# Fitting a minibinder to a hemerythrin-like domain

A surface built from helices poses a mixed chemical problem: greasy side chains lie among acids, bases and amides, so a binder must cover nonpolar patches without stranding charges away from water. Here that surface belongs to a hemerythrin-like domain-containing protein from Gammaproteobacteria, and the binder is a 65-residue miniprotein with three helices.

Target sequence: MFDFVGKFFKGRPEKKATTTKAQAQAKAAKRRPSASRGTTGIKYDAALIDNLEHDHEQLVELFGKVWKEGYEASDFEALSAHLVEFKTLFQSHLLKENVKFYAYLEQTMRTDSHSLSVVREFRRDMNDIANAVISFCKKYERSEYTKVAKDSFKKEYQGIGQALVRRVQLEERDLYSLYAPV

Starting binder: QKLSRPEKVRKKLDKIRKPYRGRGKNENVSSAEWLAAMLASNSGLSPIVKIMVEILKEVENSDDS

Folding the sequences together gives this model.
């Protein structure tokens, strides 16, 4: 059940048998194939920003349903269902942002330590907001709990909503426009 | 010559960073005060953010339990 060595060790899956395969991958990286020279590992995706903004539309719709169809309607099963769906979409959105958006930006800034530092600061702060949002979802995804904790839910929903407004506004108005081909 | 693309990106980041570092100014405001500030700045909000602000306005105006 638990990994005796691999207790959450930050990206050390320790899939034992795969360790030898990871070692082979390290040797392949030493070869310096010409393709890495042309792509630098992370390619520009012309559809990325539209996809990320579409995610925001779906997330805002779900966030509103948690309130309108859940809390306001006193339907805590619907609240829970919408919140689980919101969390799932949000986690998928975060992965896409980190792996494609931020990783590309940081790669393009690798020779500009000032810009890289500023982007990493934004990335870290956005991840802190994301962690708070996920914690909120986990806390209230059980309908039986939310039913007896309605006052705390309303207050936390408002706080999470404000944090999401700050995140989405910064991203759509200011950060996403930095994503461009070189 | 004018600014290169990397220099333009750097300047944009610095421009964004200044008001972002002031974000703590909203830490202790009430939900109603925060909402009033967002509504007053509505012209600078993205379309989806305007929808989020309307959701939070509805929540603020709801009856307390």
């Amino acid at each position: 059940m638990f990994d005796f060595v691999g207790k959450f060790f930050k990206g050390r899956p320790e899939k034992k048998a795969t360790t030898t395969k990871a070692q082979a991958q390290a040797k392949a990286a030493k070869r310096r194939p010409s393709a890495s020279r042309g792509t630098t590992g992370i390619k520009y995706d012309a559809a990325l920003i539209d996809n990320l903004e579409h995610d925001h539309e779906q997330l805002v719709e779900l966030f509103g349903k948690v309130w309108k169809e859940g809390y306001e309607a006193s339907d805590f099963e619907a609240l829970s269902a919408h919140l689980v769906e919101f969390k799932t979409l949000f986690q998928s959105h975060l992965l896409k942002e980190n792996v494609k958006f931020y990783a590309y930006l940081e790669q393009t800034m690798r020779t500009d330590s000032h810009s890289l530092s500023v982007v990493r600061e934004f990335r870290r702060d956005m991840n802190d907001i994301a962690n708070a949002v996920i914690s909120f979802c986990k806390k209230y995804e059980r309908s039986e709990y939310t039913k007896v904790a309605k006052d705390s839910f309303k207050k936390e929903y408002q706080g999470i909503g404000q944090a999401l407004v700050r995140r989405v506004q910064l991203e759509e108005r200011d950060l996403y426009s930095l994503y461009a081909p070189v | 010559q004018k600014l290169s693309r990397p220099e333009k990106v750097r300047k944009k980041l610095d421009k964004i960073r200044k008001p972002y570092r002031g974000r703590g100014k909203n830490e202790n405001v009430s939900s109603a005060e925060w909402l009033a500030a967002m509504l007053a700045s509505n012209s600078g909000l993205s379309p989806i953010v305007k929808i989020m602000v309307e959701i939070l306005k509805e929540v603020e105006n709801s009856d307390d339990s």

Nothing was measured in an assay; every structure and every effect on binding is a model's prediction. Each variant is made from, and compared with, the best design so far, called the template.

## 1. R5V

Binder Arg5, in helix 1, only grazes target Ala180. With valine there, the variant is predicted to associate about as readily as the template, which is kept. Val5 brushes target Val182, while binder Arg10 loses its salt bridge to target Asp112. Position 5 probably lies too near the edge to matter much.

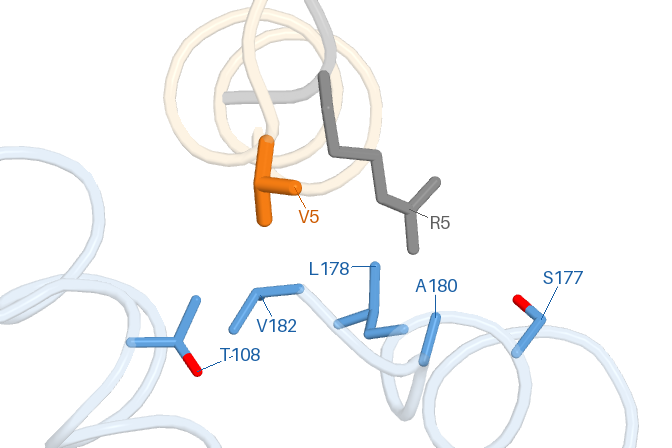
R5V near target Ala180 and Val182, with the old side chain gray, the new one orange and target residues blue. Here and below, any dashes link polar atoms that lie close in one sampled model; the discussion ignores those that don't recur across predictions.

## 2. I51R

Binder Ile51, in helix 3, rests against target Val60. In the model, arginine here looks like a wash, and the template stands. Arg51 skims target Val60 and Glu61, and binder Gly44 and Ser46 lose their hydrogen bonds to the target. The position may be exposed enough for a charge to stay hydrated.

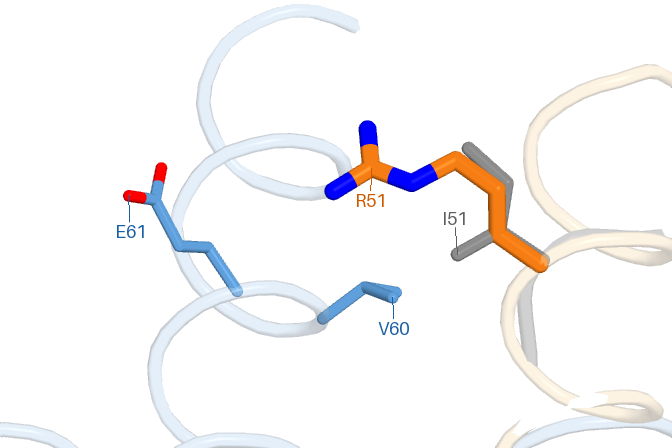
I51R beside target Val60 and Glu61.

## 3. M52R

Binder Met52, in helix 3, nestles among target Val60, Leu164 and Val165. Predicted binding under M52R is severely impaired, and the replacement is discarded. The model cannot place this variant reliably, so there are no new contacts to interpret. A likely cause is the cost of stripping water from arginine to fit it among nonpolar side chains.

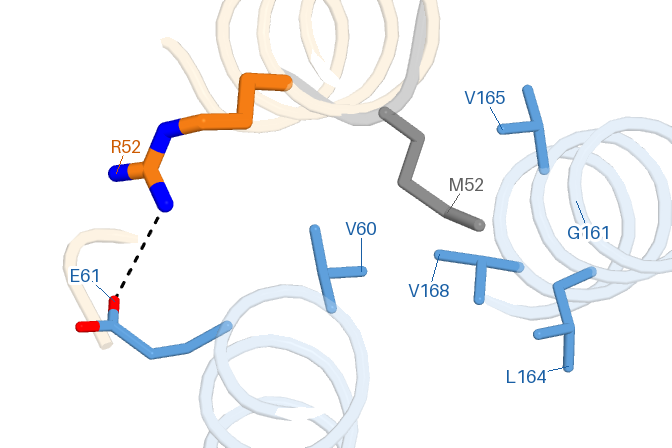
M52R with target Val60, Leu164, Val165 and Val168.

## 4. V59F

Binder Val59, late in helix 3, touches target Trp67, Lys154, Tyr157 and Gln158. For phenylalanine, the model reports weaker binding, so valine stays. Phe59 meets the same partners, but nearby binder Glu60 and Ser62 lose hydrogen bonds to target Gln158 and Lys154, respectively. The larger side chain may crowd this end of the helix.

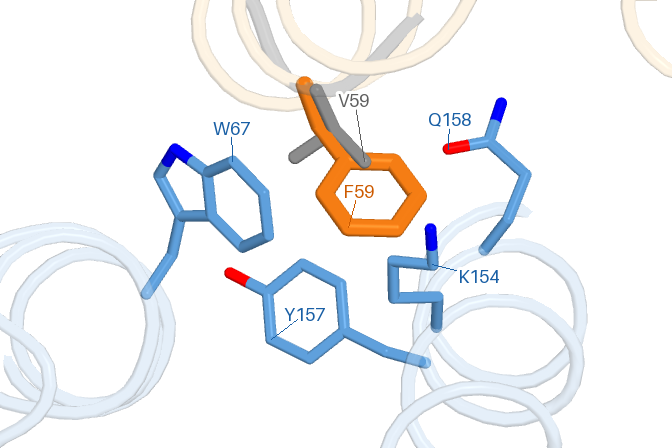
V59F among target Trp67, Lys154, Tyr157 and Gln158.

## 5. K12P

Binder Lys12, in helix 1, hydrogen-bonds to target Ser177 and leans on target Leu178. With proline, the interface is expected to bind about the same, leaving the template unchanged. Pro12 makes no lasting contact, the binder shifts, and its Arg10 and Arg17 lose their salt bridges. Proline usually strains a helix too, and the contacts do not explain this tolerance.

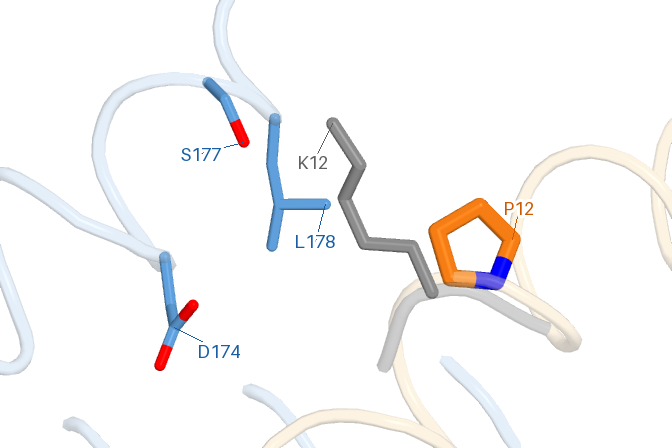
K12P near target Asp174, Ser177 and Leu178.

## 6. K8R and E60V

Binder Lys8, in helix 1, has no steady partner on the target, while binder Glu60, in helix 3, hydrogen-bonds to target Gln158. The computed effect of the pair on binding is an improvement, and this variant becomes the template.

Arg8 also lacks a steady partner, and Val60 only brushes target Gln158. However, binder Ser31 and Leu56 now pack against that glutamine, Ser31 gives up its hydrogen bond to target Gln162, and binder Met52 reaches target Phe63. Removing the glutamate may let neighboring residues settle closer, but neither replacement is tested alone, so the credit cannot be assigned.

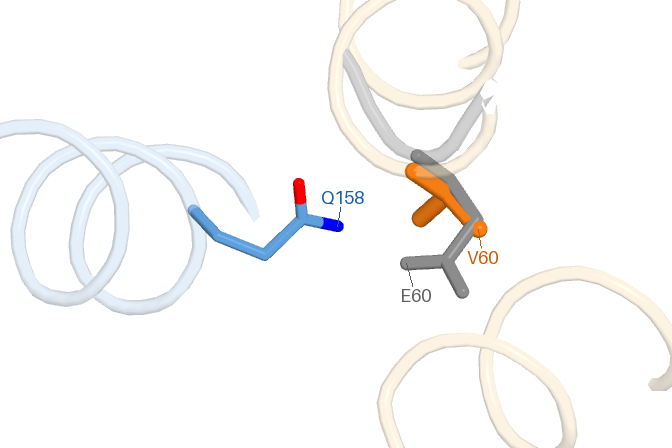
E60V beside target Gln158, with the old binder laid onto the new pose.

## 7. W34R and S46T

Binder Trp34, in helix 2, covers target Gln162 and Val165. Binder Ser46, in the following loop, hydrogen-bonds to target Glu172 and, through the backbone, to target Gln169. The double variant is predicted to associate far less readily than the template and is dropped.

Thr46 keeps those bonds and adds packing against target Glu172. Arg34 loses the ring's contacts and sits near the like charge of target Arg166. Lost packing and repulsion are plausible causes, though this pair does not isolate position 34.

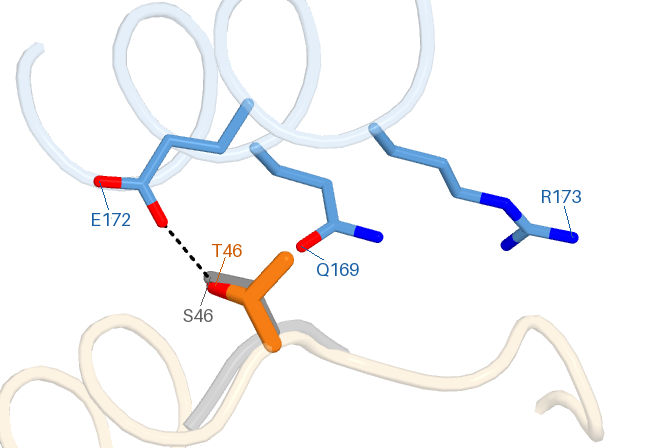
S46T with target Gln169, Glu172 and Arg173.

## 8. W34K

Here lysine alone replaces binder Trp34, which lies over target Gln162 and Val165. In the model this looks like a large step backward, so tryptophan stays. Lys34 scarcely reaches target Gln162, and binder Ser31 and Leu56 lose their packing on target Gln158, as they do in variant 7. Changing position 34 is therefore enough to do harm, probably because a flexible, charged chain cannot stand in for a broad ring.

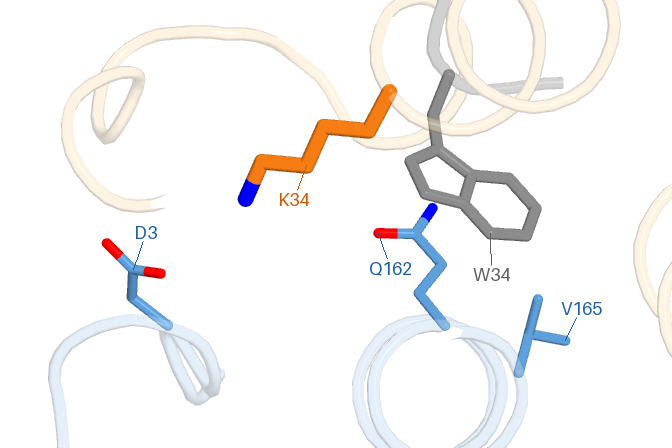
W34K near target Gln162 and Val165.

## 9. L45D

Binder Leu45, in the loop between helices 2 and 3, lightly touches target Gln169. Modelled binding under L45D is impaired, and the template is retained. Asp45 gains a hydrogen bond to target Gln169 and a salt bridge to target Arg173, but binder Gly44 and Ser46 lose their backbone hydrogen bonds to that glutamine. The attractive new contacts may not repay the disturbance to the loop and the cost of dehydrating a carboxylate.

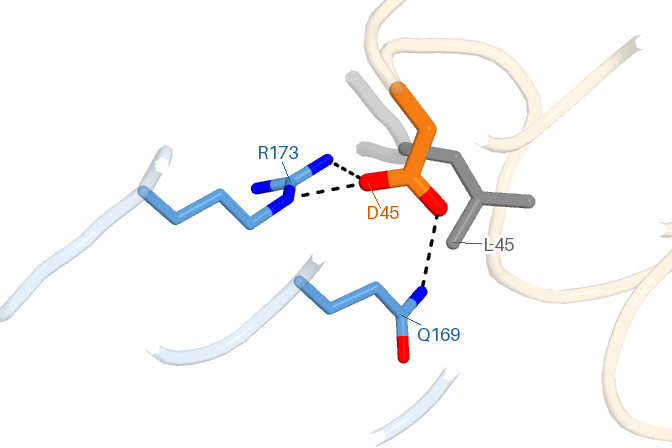
L45D with target Gln169 and Arg173.

## 10. L13P

Binder Leu13, in helix 1, sits among target Met109, Ser115, Val118, Val119 and Leu178. The model returns weaker binding for proline, which is not adopted. Pro13 no longer reaches target Val119 or Leu178, the pose shifts, and binder Arg10, Lys12 and Arg17 lose packing contacts. Proline probably underfills the pocket and may also distort the helix.

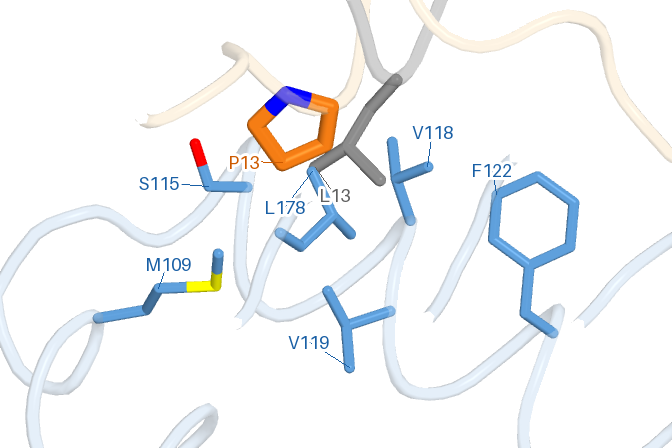
L13P among target Met109, Ser115, Val118, Val119 and Leu178.

## 11. R21F

Binder Arg21, in helix 1, forms a salt bridge with target Glu121. With phenylalanine, the interface is predicted to bind better, and R21F joins K8R and E60V in the template.

Phe21 lies against target Glu121, Phe122 and Asp125. Binder Leu13 also gains contact with target Phe122, and binder Tyr20 now hydrogen-bonds to target Arg166. An exposed salt bridge competes with water and often contributes little, so a ring that covers the target's phenylalanine and the carbon portions of its acids may be worth more.

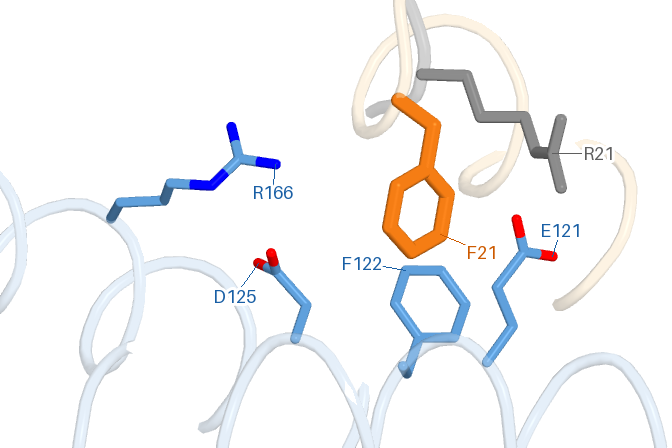
R21F beside target Glu121, Phe122, Asp125 and Arg166.

## 12. G24K

Binder Gly24, in the loop after helix 1, has no persistent target contact. The lysine variant is expected to associate about as readily as the template and is not carried forward. Lys24 forms a salt bridge with target Asp125 and lies against target Arg166. Exposure to water and the neighboring positive charge may cancel the benefit.

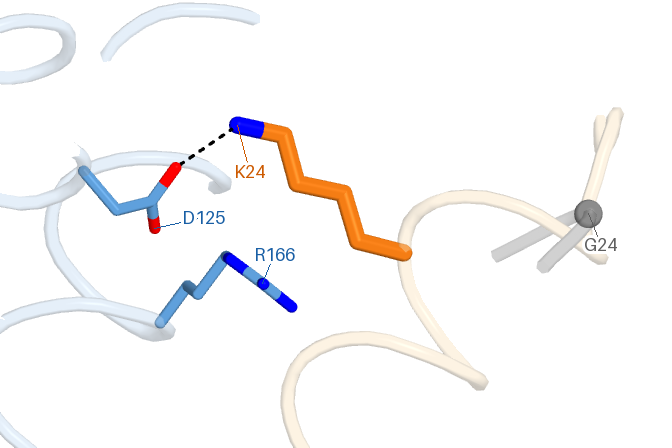
G24K near target Asp125 and Arg166, with the old binder superimposed on the new pose.

## 13. K11R

Binder Lys11, in helix 1, makes no regular contact with the target. Arginine looks like an even trade in the prediction, so lysine remains. Arg11 finds no partner either, although binder Asp63 gains a distant salt bridge to target Lys154. Keeping the same charge away from the interface presumably changes little.

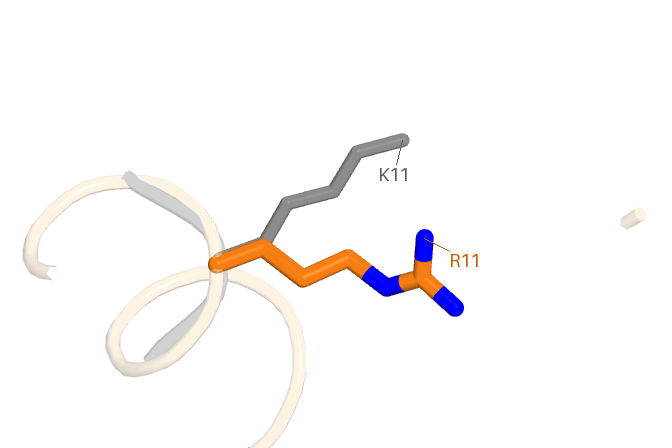
K11R, with no target residue close enough to be drawn.

## 14. I48T

Binder Ile48, early in helix 3, contacts target Glu57 and Val60. Computed binding under I48T is roughly preserved, and the template does not change. Thr48 touches target His56 and Val60. Threonine is branched like isoleucine and keeps a methyl group, which may suffice in these partly polar surroundings.

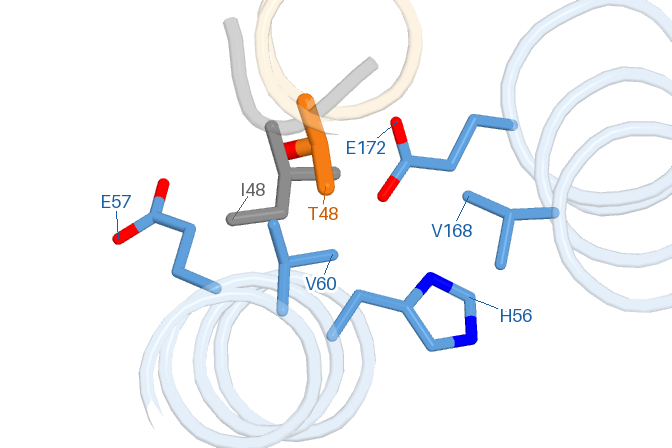
I48T with target His56, Glu57 and Val60.

## 15. W34L and G44L

Both positions lie in binder helix 2, where Trp34 covers target Gln162 and Val165 and Gly44 makes a backbone hydrogen bond to target Gln169. The model gives weaker binding for the pair, and neither replacement is kept.

Leu44 retains the backbone bond. Leu34 touches target Gln162 but misses Val165, which binder Met38 now contacts, and binder Leu56 loses target Tyr157 and Gln158. A need for tryptophan's broad surface would fit the arginine, lysine and leucine results alike, though G44L may contribute here.

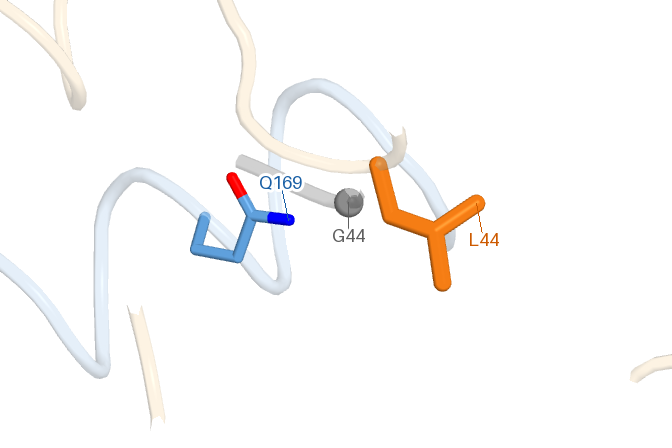
G44L beside target Gln169.

## 16. S46H and V59M

Binder loop residue Ser46 hydrogen-bonds to target Gln169 and Glu172, while binder Val59, in helix 3, meets target Trp67, Lys154, Tyr157 and Gln158. The predicted effect of the pair on binding is a reduction, so the template holds.

Both new residues keep the old partners, but binder Leu56 loses packing on target Tyr157 and Gln158, and binder Ser62 loses target Trp67. Crowding at position 59 would agree with V59F, although the histidine's share cannot be separated.

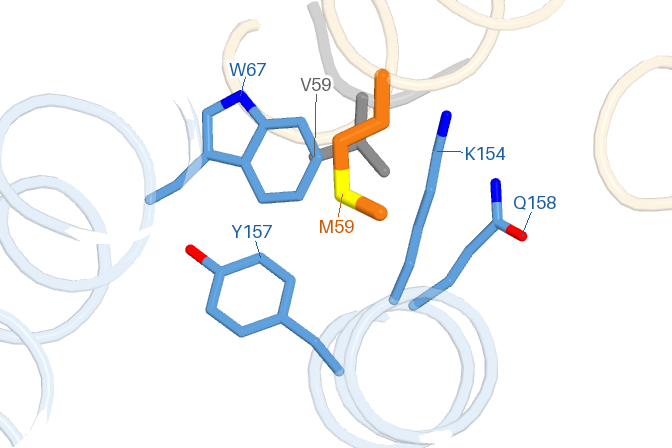
V59M among target Trp67, Lys154, Tyr157 and Gln158.

## 17. D14E

Binder Asp14, in helix 1, hydrogen-bonds to target His114. With glutamate, the modelled interface binds much as before, and aspartate is retained. Glu14 makes the same bond, suggesting that this contact accepts a carboxylate at either length.

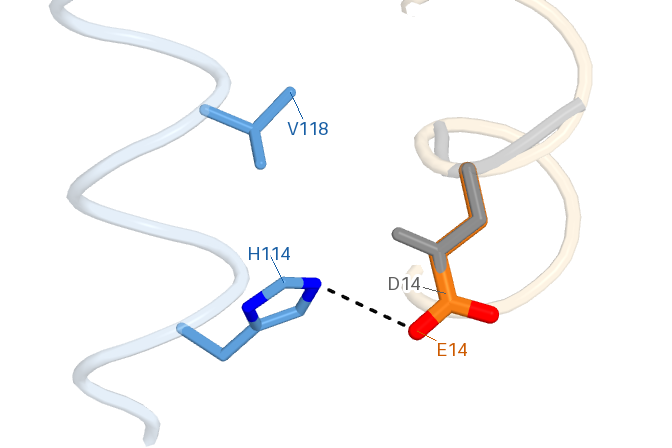
D14E near target His114 and Val118.

## 18. L13F

In the current template, Leu13 of binder helix 1 contacts target Met109, Ser115, Val118, Val119, Phe122 and Leu178. The phenylalanine variant is predicted to associate far less readily and is set aside.

Phe13 keeps these partners except Phe122. Farther away, binder Tyr20 loses a hydrogen bond to target Arg166, and binder Ser31 and Leu56 lose packing on target Gln158. Together with L13P, this suggests a pocket matched to leucine's size and shape, though the contacts only partly explain so large a loss.

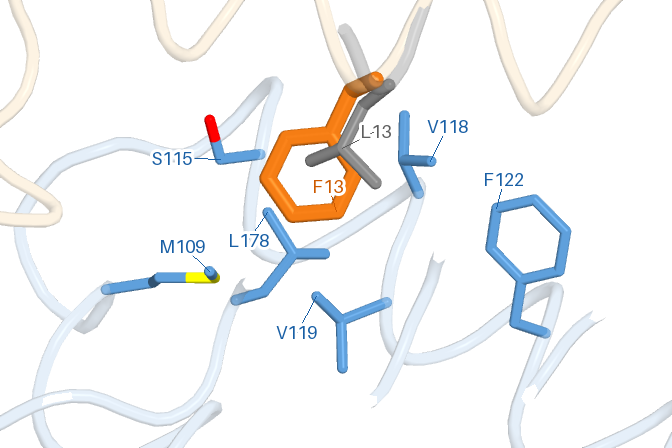
L13F among target Met109, Val118, Val119, Phe122 and Leu178.

## The resulting design

The best design overall is variant 11, which carries K8R, R21F and E60V. It is predicted to bind better than the starting binder, and the model is confident about its interface.

Final binder: QKLSRPERVRKKLDKIRKPYFGRGKNENVSSAEWLAAMLASNSGLSPIVKIMVEILKEVVNSDDS

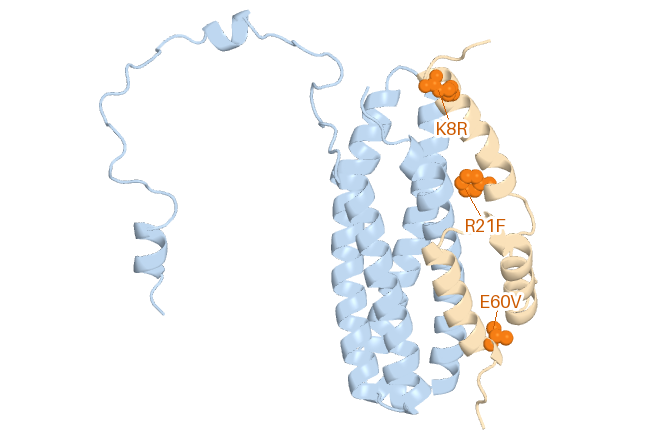
The whole final complex, with the target pale blue, the binder pale orange and the side chains that differ from the start shown as orange spheres.

## What this target wants

The predictions favor well-fitted nonpolar side chains on all three binder helices. In helix 1, these are leucine at 13, in the pocket around target Met109, Val119 and Leu178, and phenylalanine at 21, against target Phe122. Binder Tyr20 also makes extensive contacts there, though it is never varied. In helix 2, the model prefers tryptophan at 34, over target Gln162 and Val165. In helix 3, it prefers methionine to arginine at 52, among target Val60, Leu164 and Val165, and a compact valine at 59, beside target Trp67. Binder Val60 is favored together with Arg8, their separate effects unknown.

Binder positions 5, 11, 12, 14, 24, 48 and 51 each tolerate the replacement tried, without a clear predicted gain. The backbone hydrogen bonds to target Gln169 may be useful, but the evidence is mixed, since L45D loses them with a penalty and I51R without one.

The predictions argue against positive charge at binder positions 34 and 52, aspartate at 45, proline or phenylalanine at 13, and extra bulk at 59. Added salt bridges bring no clear benefit in these variants. The model favors covering the target's nonpolar patches with side chains that fit them and leave neighboring contacts in place.